A surface crowded with charged and polar groups is hard to bind, because each group that a binder covers gives up water and needs something in return. This site on the divalent-cation tolerance protein CutA from Bacillota posed that problem with a glutamate-rich strand, a loop bearing aspartates, and a neighboring patch of lysines. The starting design, a 90-residue minibinder, faced it with helices 1 and 4.

Target sequence: MDKYIIVTTLCNKEKIANKIIDTLLEKKLVVGTQISKVHSKYCWNNELEECDEYKLEFRTKESLFSKIENEIKTIHDYDVCEISYYEIKNGSKEFLNWIDENVK

Starting binder sequence: GSELISALQAEFNRQWDATDDKLESMSNDEIVAYLAANGMQAEADAYADAVESGEGQETLQAIYRAIGRAYHRAFQQEAREIRRRLQQQQ

The two are predicted to dock like this:
Amino acid sequence: MDKYIIVTTLCNKEKIANKIIDTLLEKKLVVGTQISKVHSKYCWNNELEECDEYKLEFRTKESLFSKIENEIKTIHDYDVCEISYYEIKNGSKEFLNWIDENVK
Amino acid sequence: GSELISALQAEFNRQWDATDDKLESMSNDEIVAYLAANGMQAEADAYADAVESGEGQETLQAIYRAIGRAYHRAFQQEAREIRRRLQQQQ
């Protein structure tokens, strides 16, 4: 049985974020996309860096993750793309059915 | 602090948006000339070769990503200087 997941990634340009969202929706790889603005602080090459980012969240099935990852990497302009997912352990039946009915 | 960093980032992103829009309106020859004029000769040569072999779109996408990374690195370099100056004022 396939697992339901939320895939997340971060990018620092709105045009990139929108292109990722539009591509994944058009190819029916995800449903229920969300974009939020976050402020990130991190270490890079032993320097403290910070920037505003768009956090993207996508609802989908685990069996689609590899294809989703490949699509995002084609579009994303980071050297290290943070692309990960976590499992939806439980959800309302109508929500899970919506995922089943609207992705490949 | 963070407001200055965010404003700086918005300016670099506006510059990237303008570059992206410009490249989208250009012919293949114009793209090659633009890349060469902007210190991206290796990318210009790669694009010209890719157009001749029918692989221009994939090469252009890689160039867009490289330009995006360069804008972000330039932003972070200036942001680092701002943070250094603010820390010295404390």
């Amino acid at each position: 049985m396939d697992k339901y997941i939320i895939v997340t990634t971060l990018c620092n340009k709105e045009k990139i974020a929108n292109k990722i969202i539009d591509t994944l929706l058009e190819k029916k790889l995800v449903v229920g996309t969300q974009i939020s603005k976050v402020h990130s602080k991190y270490c890079w090459n032993n320097e403290l860096e910070e920037c505003d980012e768009y956090k993207l969240e996508f609802r989908t099935k685990e069996s689609l993750f590899s294809k989703i990852e490949n699509e995002i990497k084609t579009i994303h302009d980071y050297d290290v793309c943070e692309i990960s997912y976590y499992e939806i352990k439980n959800g309302s039946k109508e929500f899970l059915n919506w995922i089943d009915e609207n992705v490949k | 602090g963070s407001e200055l960093i965010s404003a700086l980032q918005a300016e670099f992103n506006r510059q990237w948006d303008a570059t992206d829009d410009k490249l989208e309106s250009m012919s293949n020859d114009e793209i090659v000339a633009y890349l060469a004029a902007n210190g991206m000769q290796a990318e210009a040569d790669a694009y010209a070769d890719a157009v001749e072999s029918g692989e221009g779109q994939e090469t252009l996408q890689a160039i867009y990503r490289a330009i995006g990374r360069a804008y972000h690195r330039a932003f972070q370099q200036e942001a680092r200087e701002i943070r250094r100056r603010l820390q010295q004022q404390q």

All structures and binding changes described here were computed, and none was measured. A script chose the replacements, and each round was compared with the best design up to that point, called the parent sequence.

Round 1 tested D20S on helix 1, where the binder's Asp20 formed a salt bridge with target Lys15. The replacement was predicted to make the binder neither tighter nor looser, and the parent sequence stayed. Ser20 hydrogen-bonded to the same lysine, which suggested that a neutral partner could serve about as well as a charged one.

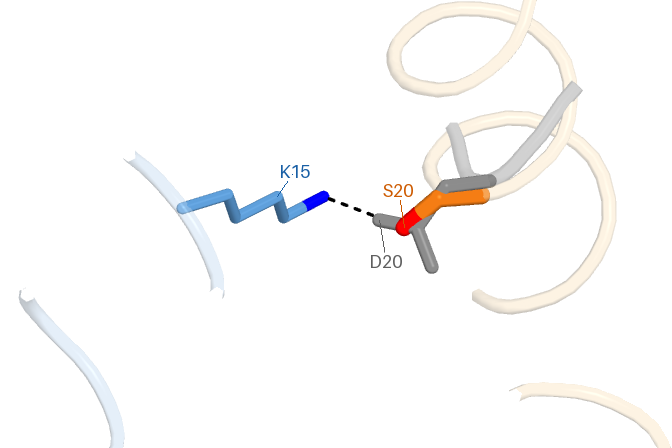
D20S is shown beside target Lys15, with the old side chain in gray, the new one in orange and the target in blue. Throughout, dashed lines are the polar contacts of just the one model drawn; a bond that most other predictions lack is treated as absent in the text.

Round 2 tested G68H on helix 4, where the backbone of Gly68 hydrogen-bonded to target Lys13. As modelled, the binder became no more or less sticky toward CutA, and the change was not kept. His68 rested against target Asp77, and the binder shifted: its Trp16 left target Lys15 and Ile16 for Asn12, while its Asp17 and Asp20 gained salt bridges to target Lys13. The gains and losses apparently cancelled.

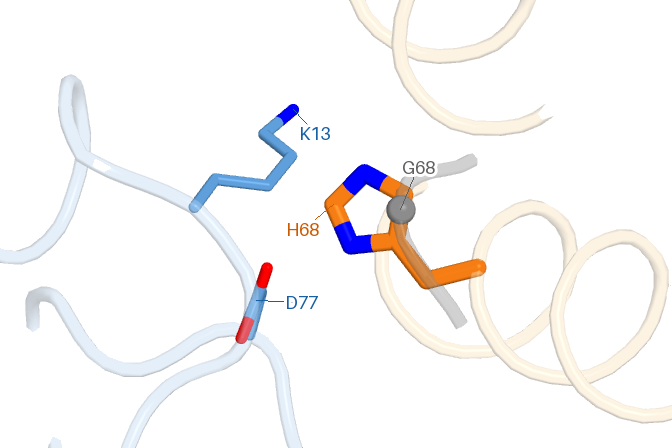
G68H is shown with target Lys13 and Asp77.

Round 3 introduced Q9Y on helix 1. Gln9 lay against target Cys51 and Asp52 and hydrogen-bonded to the backbone of the latter. The prediction was a probable impairment, so Gln9 stayed. The variant could not be placed reliably on the target, leaving its contacts unknown. A rigid ring may have been too bulky for this spot and unable to reproduce the backbone bond.

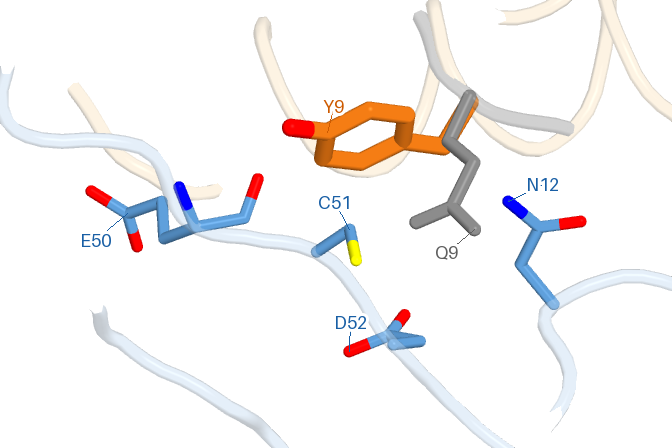
Q9Y is laid onto the parent's pose, with target Asn12, Glu50, Cys51 and Asp52.

Round 4 tried W16F on helix 1, where Trp16 lay across target Lys13, Lys15 and Ile16. With this replacement the target was expected to be held more tightly, and the variant became the parent sequence. Phe16 still touched Lys13 and Ile16, while binder Asp20 settled against Lys15 and binder Gln9 gained a hydrogen bond to the backbone of target Asn12. The smaller ring probably fitted the isoleucine and the nonpolar part of the lysine better, letting the helix seat more closely.

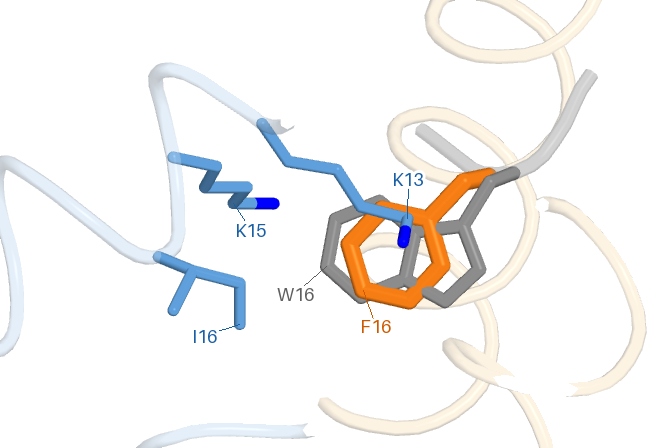
W16F is shown with target Lys13, Lys15 and Ile16.

Round 5 combined I5R and R65F. On helix 1, Ile5 leaned on target Glu50. On helix 4, Arg65 ran along target Thr74, Ile75, His76 and Asp77 and hydrogen-bonded to the Thr74 backbone. The pair was predicted to make a far looser binder and was dropped. No dependable bound arrangement emerged. Phenylalanine cannot supply arginine's side-chain hydrogen bonds, but the harm could have come from either replacement.

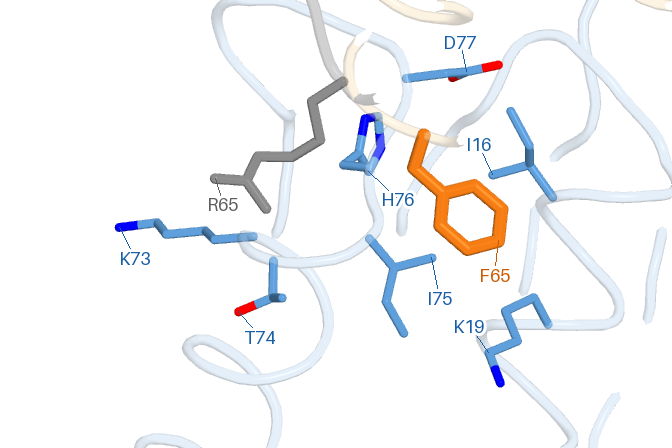
R65F is shown with target Ile16, Lys19, Lys73, Thr74, Ile75, His76 and Asp77.

Round 6 tested R83I near the end of helix 4. Arg83 hydrogen-bonded to the backbone of target Leu48 and lay against Glu50, with which it formed a salt bridge. The replacement rendered the modelled binder much less sticky, and Arg83 stayed. The variant's position on the target was uncertain, although a short hydrocarbon side chain could have made neither polar interaction, a plausible cause of the loss.

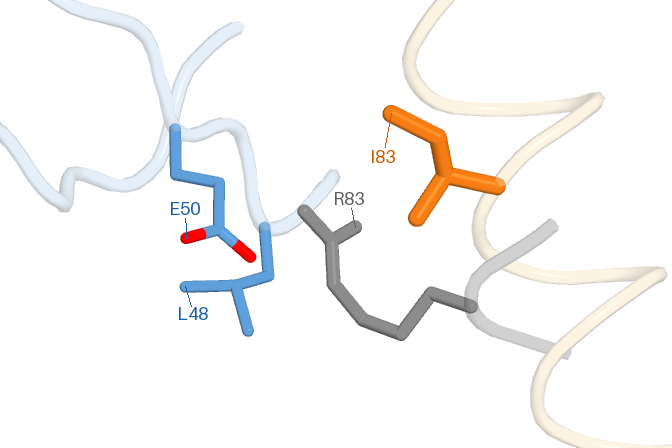
R83I is laid onto the parent's pose, with target Leu48 and Glu50.

Round 7 applied F16M to the ring that touched target Lys13 and Ile16. The computed result was a probable impairment, and Phe16 was retained. Met16 reached only Lys13. Binder Gln9 and Asn13 lost their hydrogen bonds to the backbone of target Asn12, and new contacts, including a salt bridge from binder Asp20 to target Lys13, did not compensate. A flexible chain seemed to fill this patch less well than a compact, flat ring.

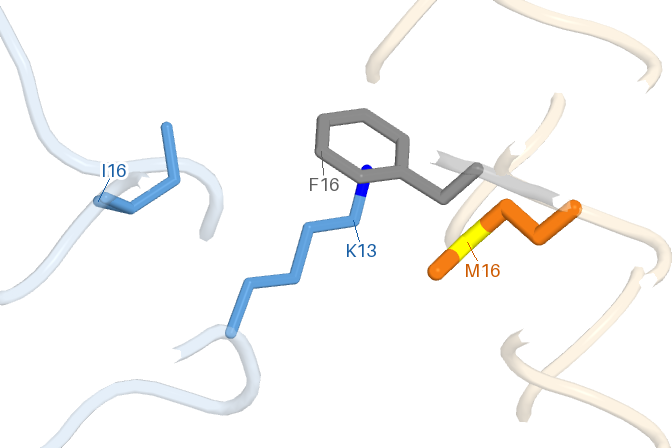
F16M is shown with target Lys13 and Ile16.

Round 8 paired D20R with R65V. Asp20 was salt-bridged to target Lys15, and Arg65 followed the target from Thr74 to Asp77. Had the pair been adopted, the predicted hold on the target would have been far weaker. No trustworthy complex was obtained. Arg20 may have repelled Lys15, and Val65 lacked arginine's reach and hydrogen-bonding groups, but the two effects could not be separated.

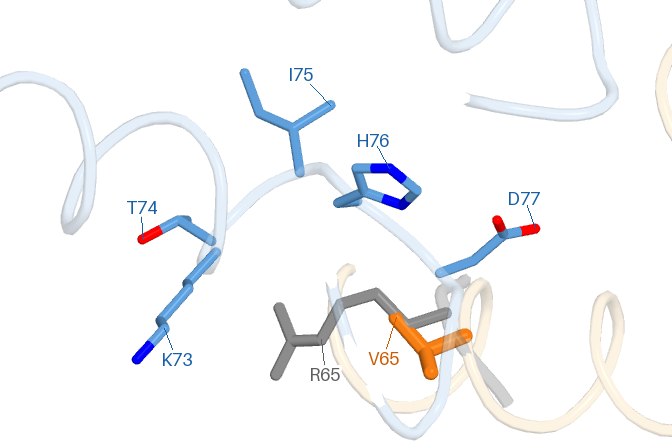
R65V is laid onto the parent's pose, with target Lys73, Thr74, Ile75, His76 and Asp77.

Round 9 shortened two side chains with I5V and Q76N. Ile5 touched target Glu50, while Gln76 on helix 4 rested on target Glu49 and hydrogen-bonded to the Glu50 backbone. The variant was computed to be a much looser binder than the parent sequence and was set aside. Its contacts could not be established. Each replacement kept its chemical class, so reach toward the strand may have mattered at one or both positions.

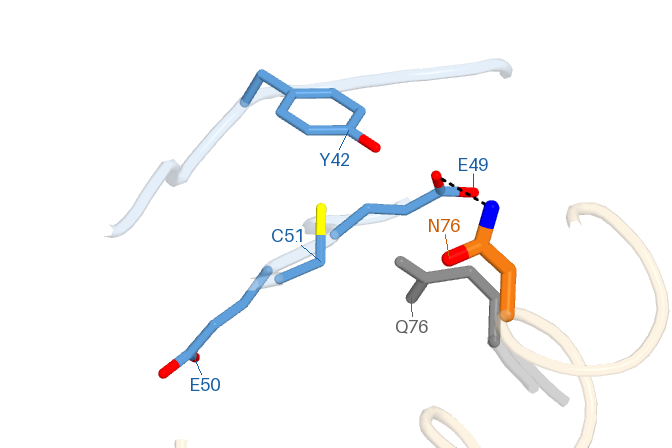
Q76N is shown with target Tyr42, Glu49, Glu50 and Cys51.

Round 10 tested H72N on helix 4, where His72 touched target Asn12 and Cys51 and hydrogen-bonded to Asn12. Predicted stickiness was about the same, and the parent sequence was unchanged. Asn72 hydrogen-bonded to target Asn12, Lys13 and the backbone of Asp77, but binder Arg65 and Arg69 lost their close packing with Asp77 and Asp79, respectively. Added polar bonds appeared to balance lost packing.

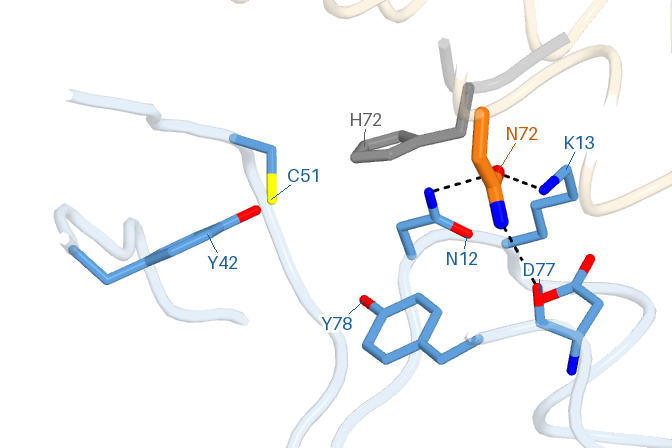
H72N is shown with target Asn12, Lys13, Tyr42, Cys51, Asp77 and Tyr78.

Round 11 introduced D20Y at the aspartate that lay against target Lys15 and paired with its charge. The prediction was a probable improvement, and Tyr20 joined Phe16 in the parent sequence. The tyrosine lay along Lys15 without a salt bridge, and binder Phe16 now touched that lysine too. An exposed salt bridge often contributes little, as the earlier serine had suggested, so covering the lysine's hydrocarbon stem with a ring may have been worth more.

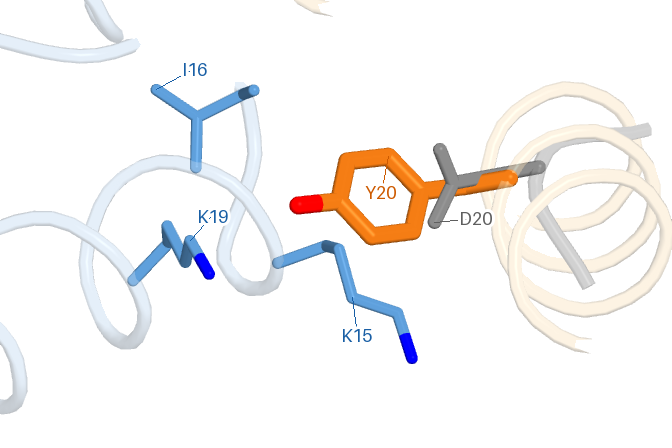
D20Y is shown with target Lys15, Ile16 and Lys19.

Round 12 tried R69V on helix 4, where Arg69 met target Asp79 in a salt bridge. With valine there, the target was expected to be held more weakly, so Arg69 stayed. Val69 touched target Asp77 and Tyr78, binder Arg65 moved its backbone bonding from target Thr74 to Lys73 and Tyr78, and binder Phe16 lost Lys15. Nonpolar contact was probably a poor exchange for a positive charge beside this acidic loop.

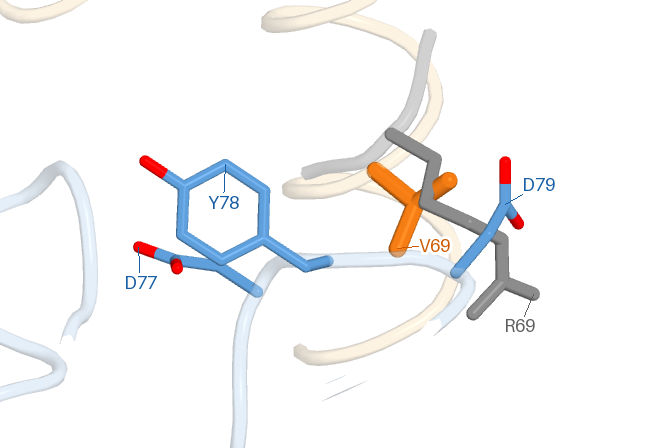
R69V is shown with target Asp77, Tyr78 and Asp79.

Round 13 repeated R83I, now in the parent sequence containing Tyr20. Arg83 still bonded to the backbone of target Leu48 and paired with Glu50. The replacement was predicted to loosen binding, less severely than before, and was not kept. This time the complex could be interpreted: Ile83 touched Leu48 but made neither polar interaction, supporting the inference that the strand favored arginine's charged, hydrogen-bonding tip.

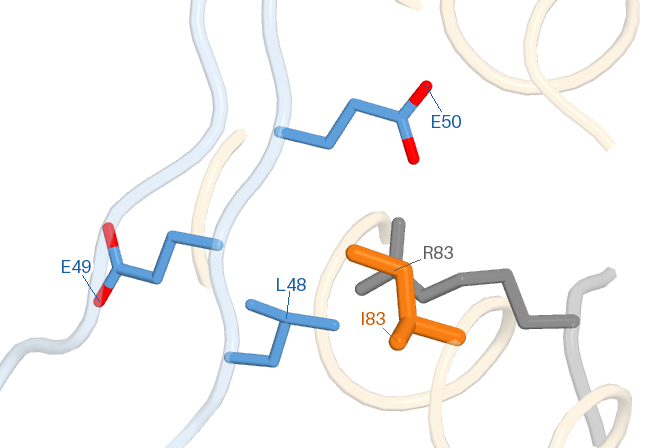
R83I is shown with target Leu48, Glu49 and Glu50.

Round 14 combined Y64R and Q76R on helix 4. Tyr64 had no consistent contact with the target, whereas Gln76 engaged target Glu49 and the backbone of Glu50. Together the replacements left the modelled binder far less sticky, and both were discarded. There was no reliable complex to explain why. Tyr64 might have supported the binder's own fold, but neither replacement was tested alone.

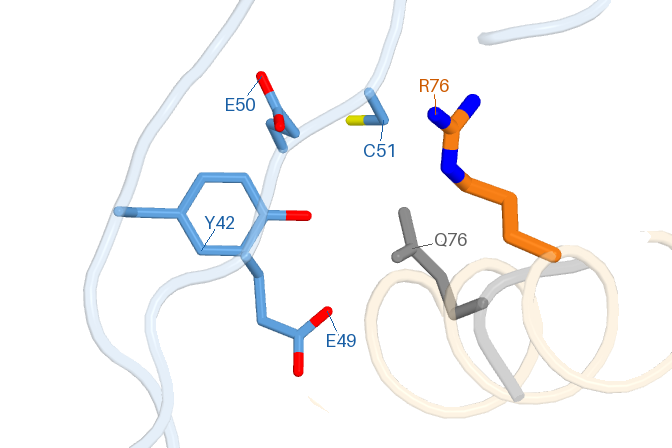
Q76R is shown with target Tyr42, Glu49, Glu50 and Cys51.

Round 15 brought S2A and F16I to helix 1. Ser2 hydrogen-bonded to target Glu50, and Phe16 covered target Lys13, Lys15 and Ile16. The calculation pointed to a large impairment, and the parent sequence stood. The variant's placement was unresolved. Losing the serine hydroxyl, exchanging a flat ring for a branched side chain, or both could have been responsible.

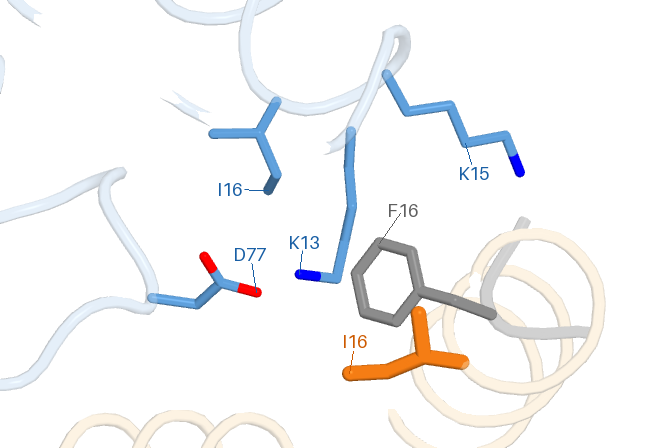
F16I is shown with target Lys13, Lys15, Ile16 and Asp77.

Round 16 paired Q9E with Q76R. Gln9 lay against target Cys51 and Asp52 and bonded to the backbones of Asn12 and Asp52, while Gln76 touched target Glu49 and bonded to the Glu50 backbone. With both in place, the target was predicted to be held far more tightly, and the variant became the parent sequence. Arg76 rested on target Trp44 and formed a salt bridge with Glu49. Glu9 kept the contacts with Cys51 and Asp52 and hydrogen-bonded to Asn12, although its negative charge sat close to that of Asp52. Elsewhere, binder Gln61 gained contact with target Lys19 and Ile75, and binder His72 let go of Asn12. Arginine's chemistry suited an acidic strand beside an aromatic ring, yet Q76R had also been part of the much poorer variant in round 14, so the gain could be assigned only to the pair.

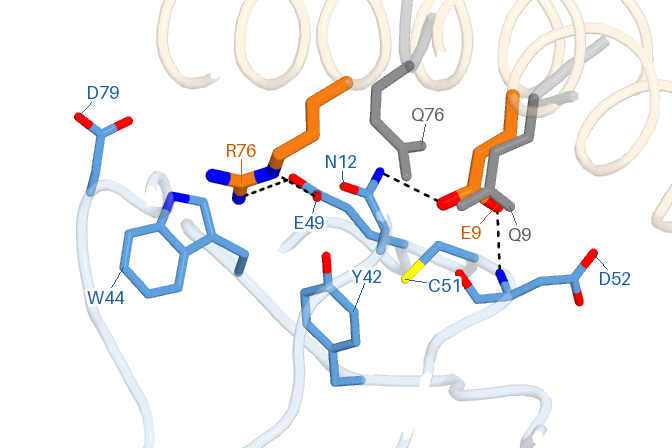
Q9E and Q76R are shown with target Asn12, Tyr42, Trp44, Glu49, Cys51, Asp52 and Asp79.

The best design overall carried Q9E, W16F, D20Y and Q76R. It was predicted to bind far better than the starting design, and its interface was modelled with confidence.

Final binder sequence: GSELISALEAEFNRQFDATYDKLESMSNDEIVAYLAANGMQAEADAYADAVESGEGQETLQAIYRAIGRAYHRAFRQEAREIRRRLQQQQ

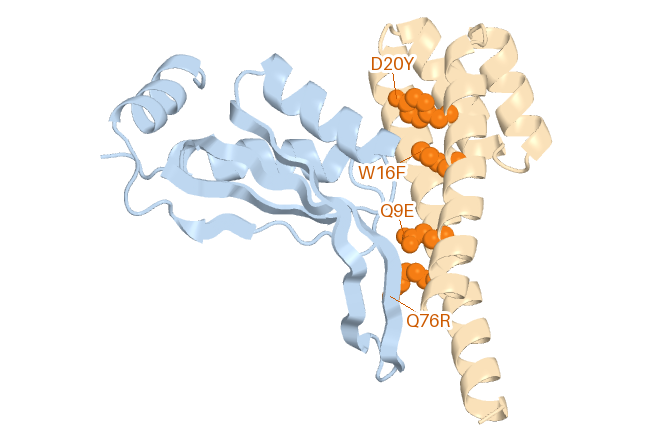
The whole final complex is shown with the target in pale blue, the binder in pale orange and the side chains that differ from the start as orange spheres.

Taken together, the predictions favored aromatic side chains against the target's Lys13, Lys15 and Ile16. At binder position 16, phenylalanine did better than tryptophan or methionine, and at position 20 tyrosine did better than a charge-matched aspartate. Against the target's acidic groups they favored long, positive side chains, with Arg69 at Asp79 and Arg83 at Glu50 and the Leu48 backbone. Binder Arg73 and Arg80 formed similar salt bridges but were never varied. Glu9 and Arg76 were favored together along the strand, while histidine at 68 and asparagine at 72 were tolerated without benefit.

The predictions disfavored tyrosine at binder position 9 and short, branched hydrocarbons in place of Arg69 or Arg83. They also supported keeping binder Arg65 along the target's Lys73 to Asp77 stretch, Ser2 and Ile5 at target Glu50, and the binder's Tyr64, though less certainly, because those residues were only ever replaced alongside another.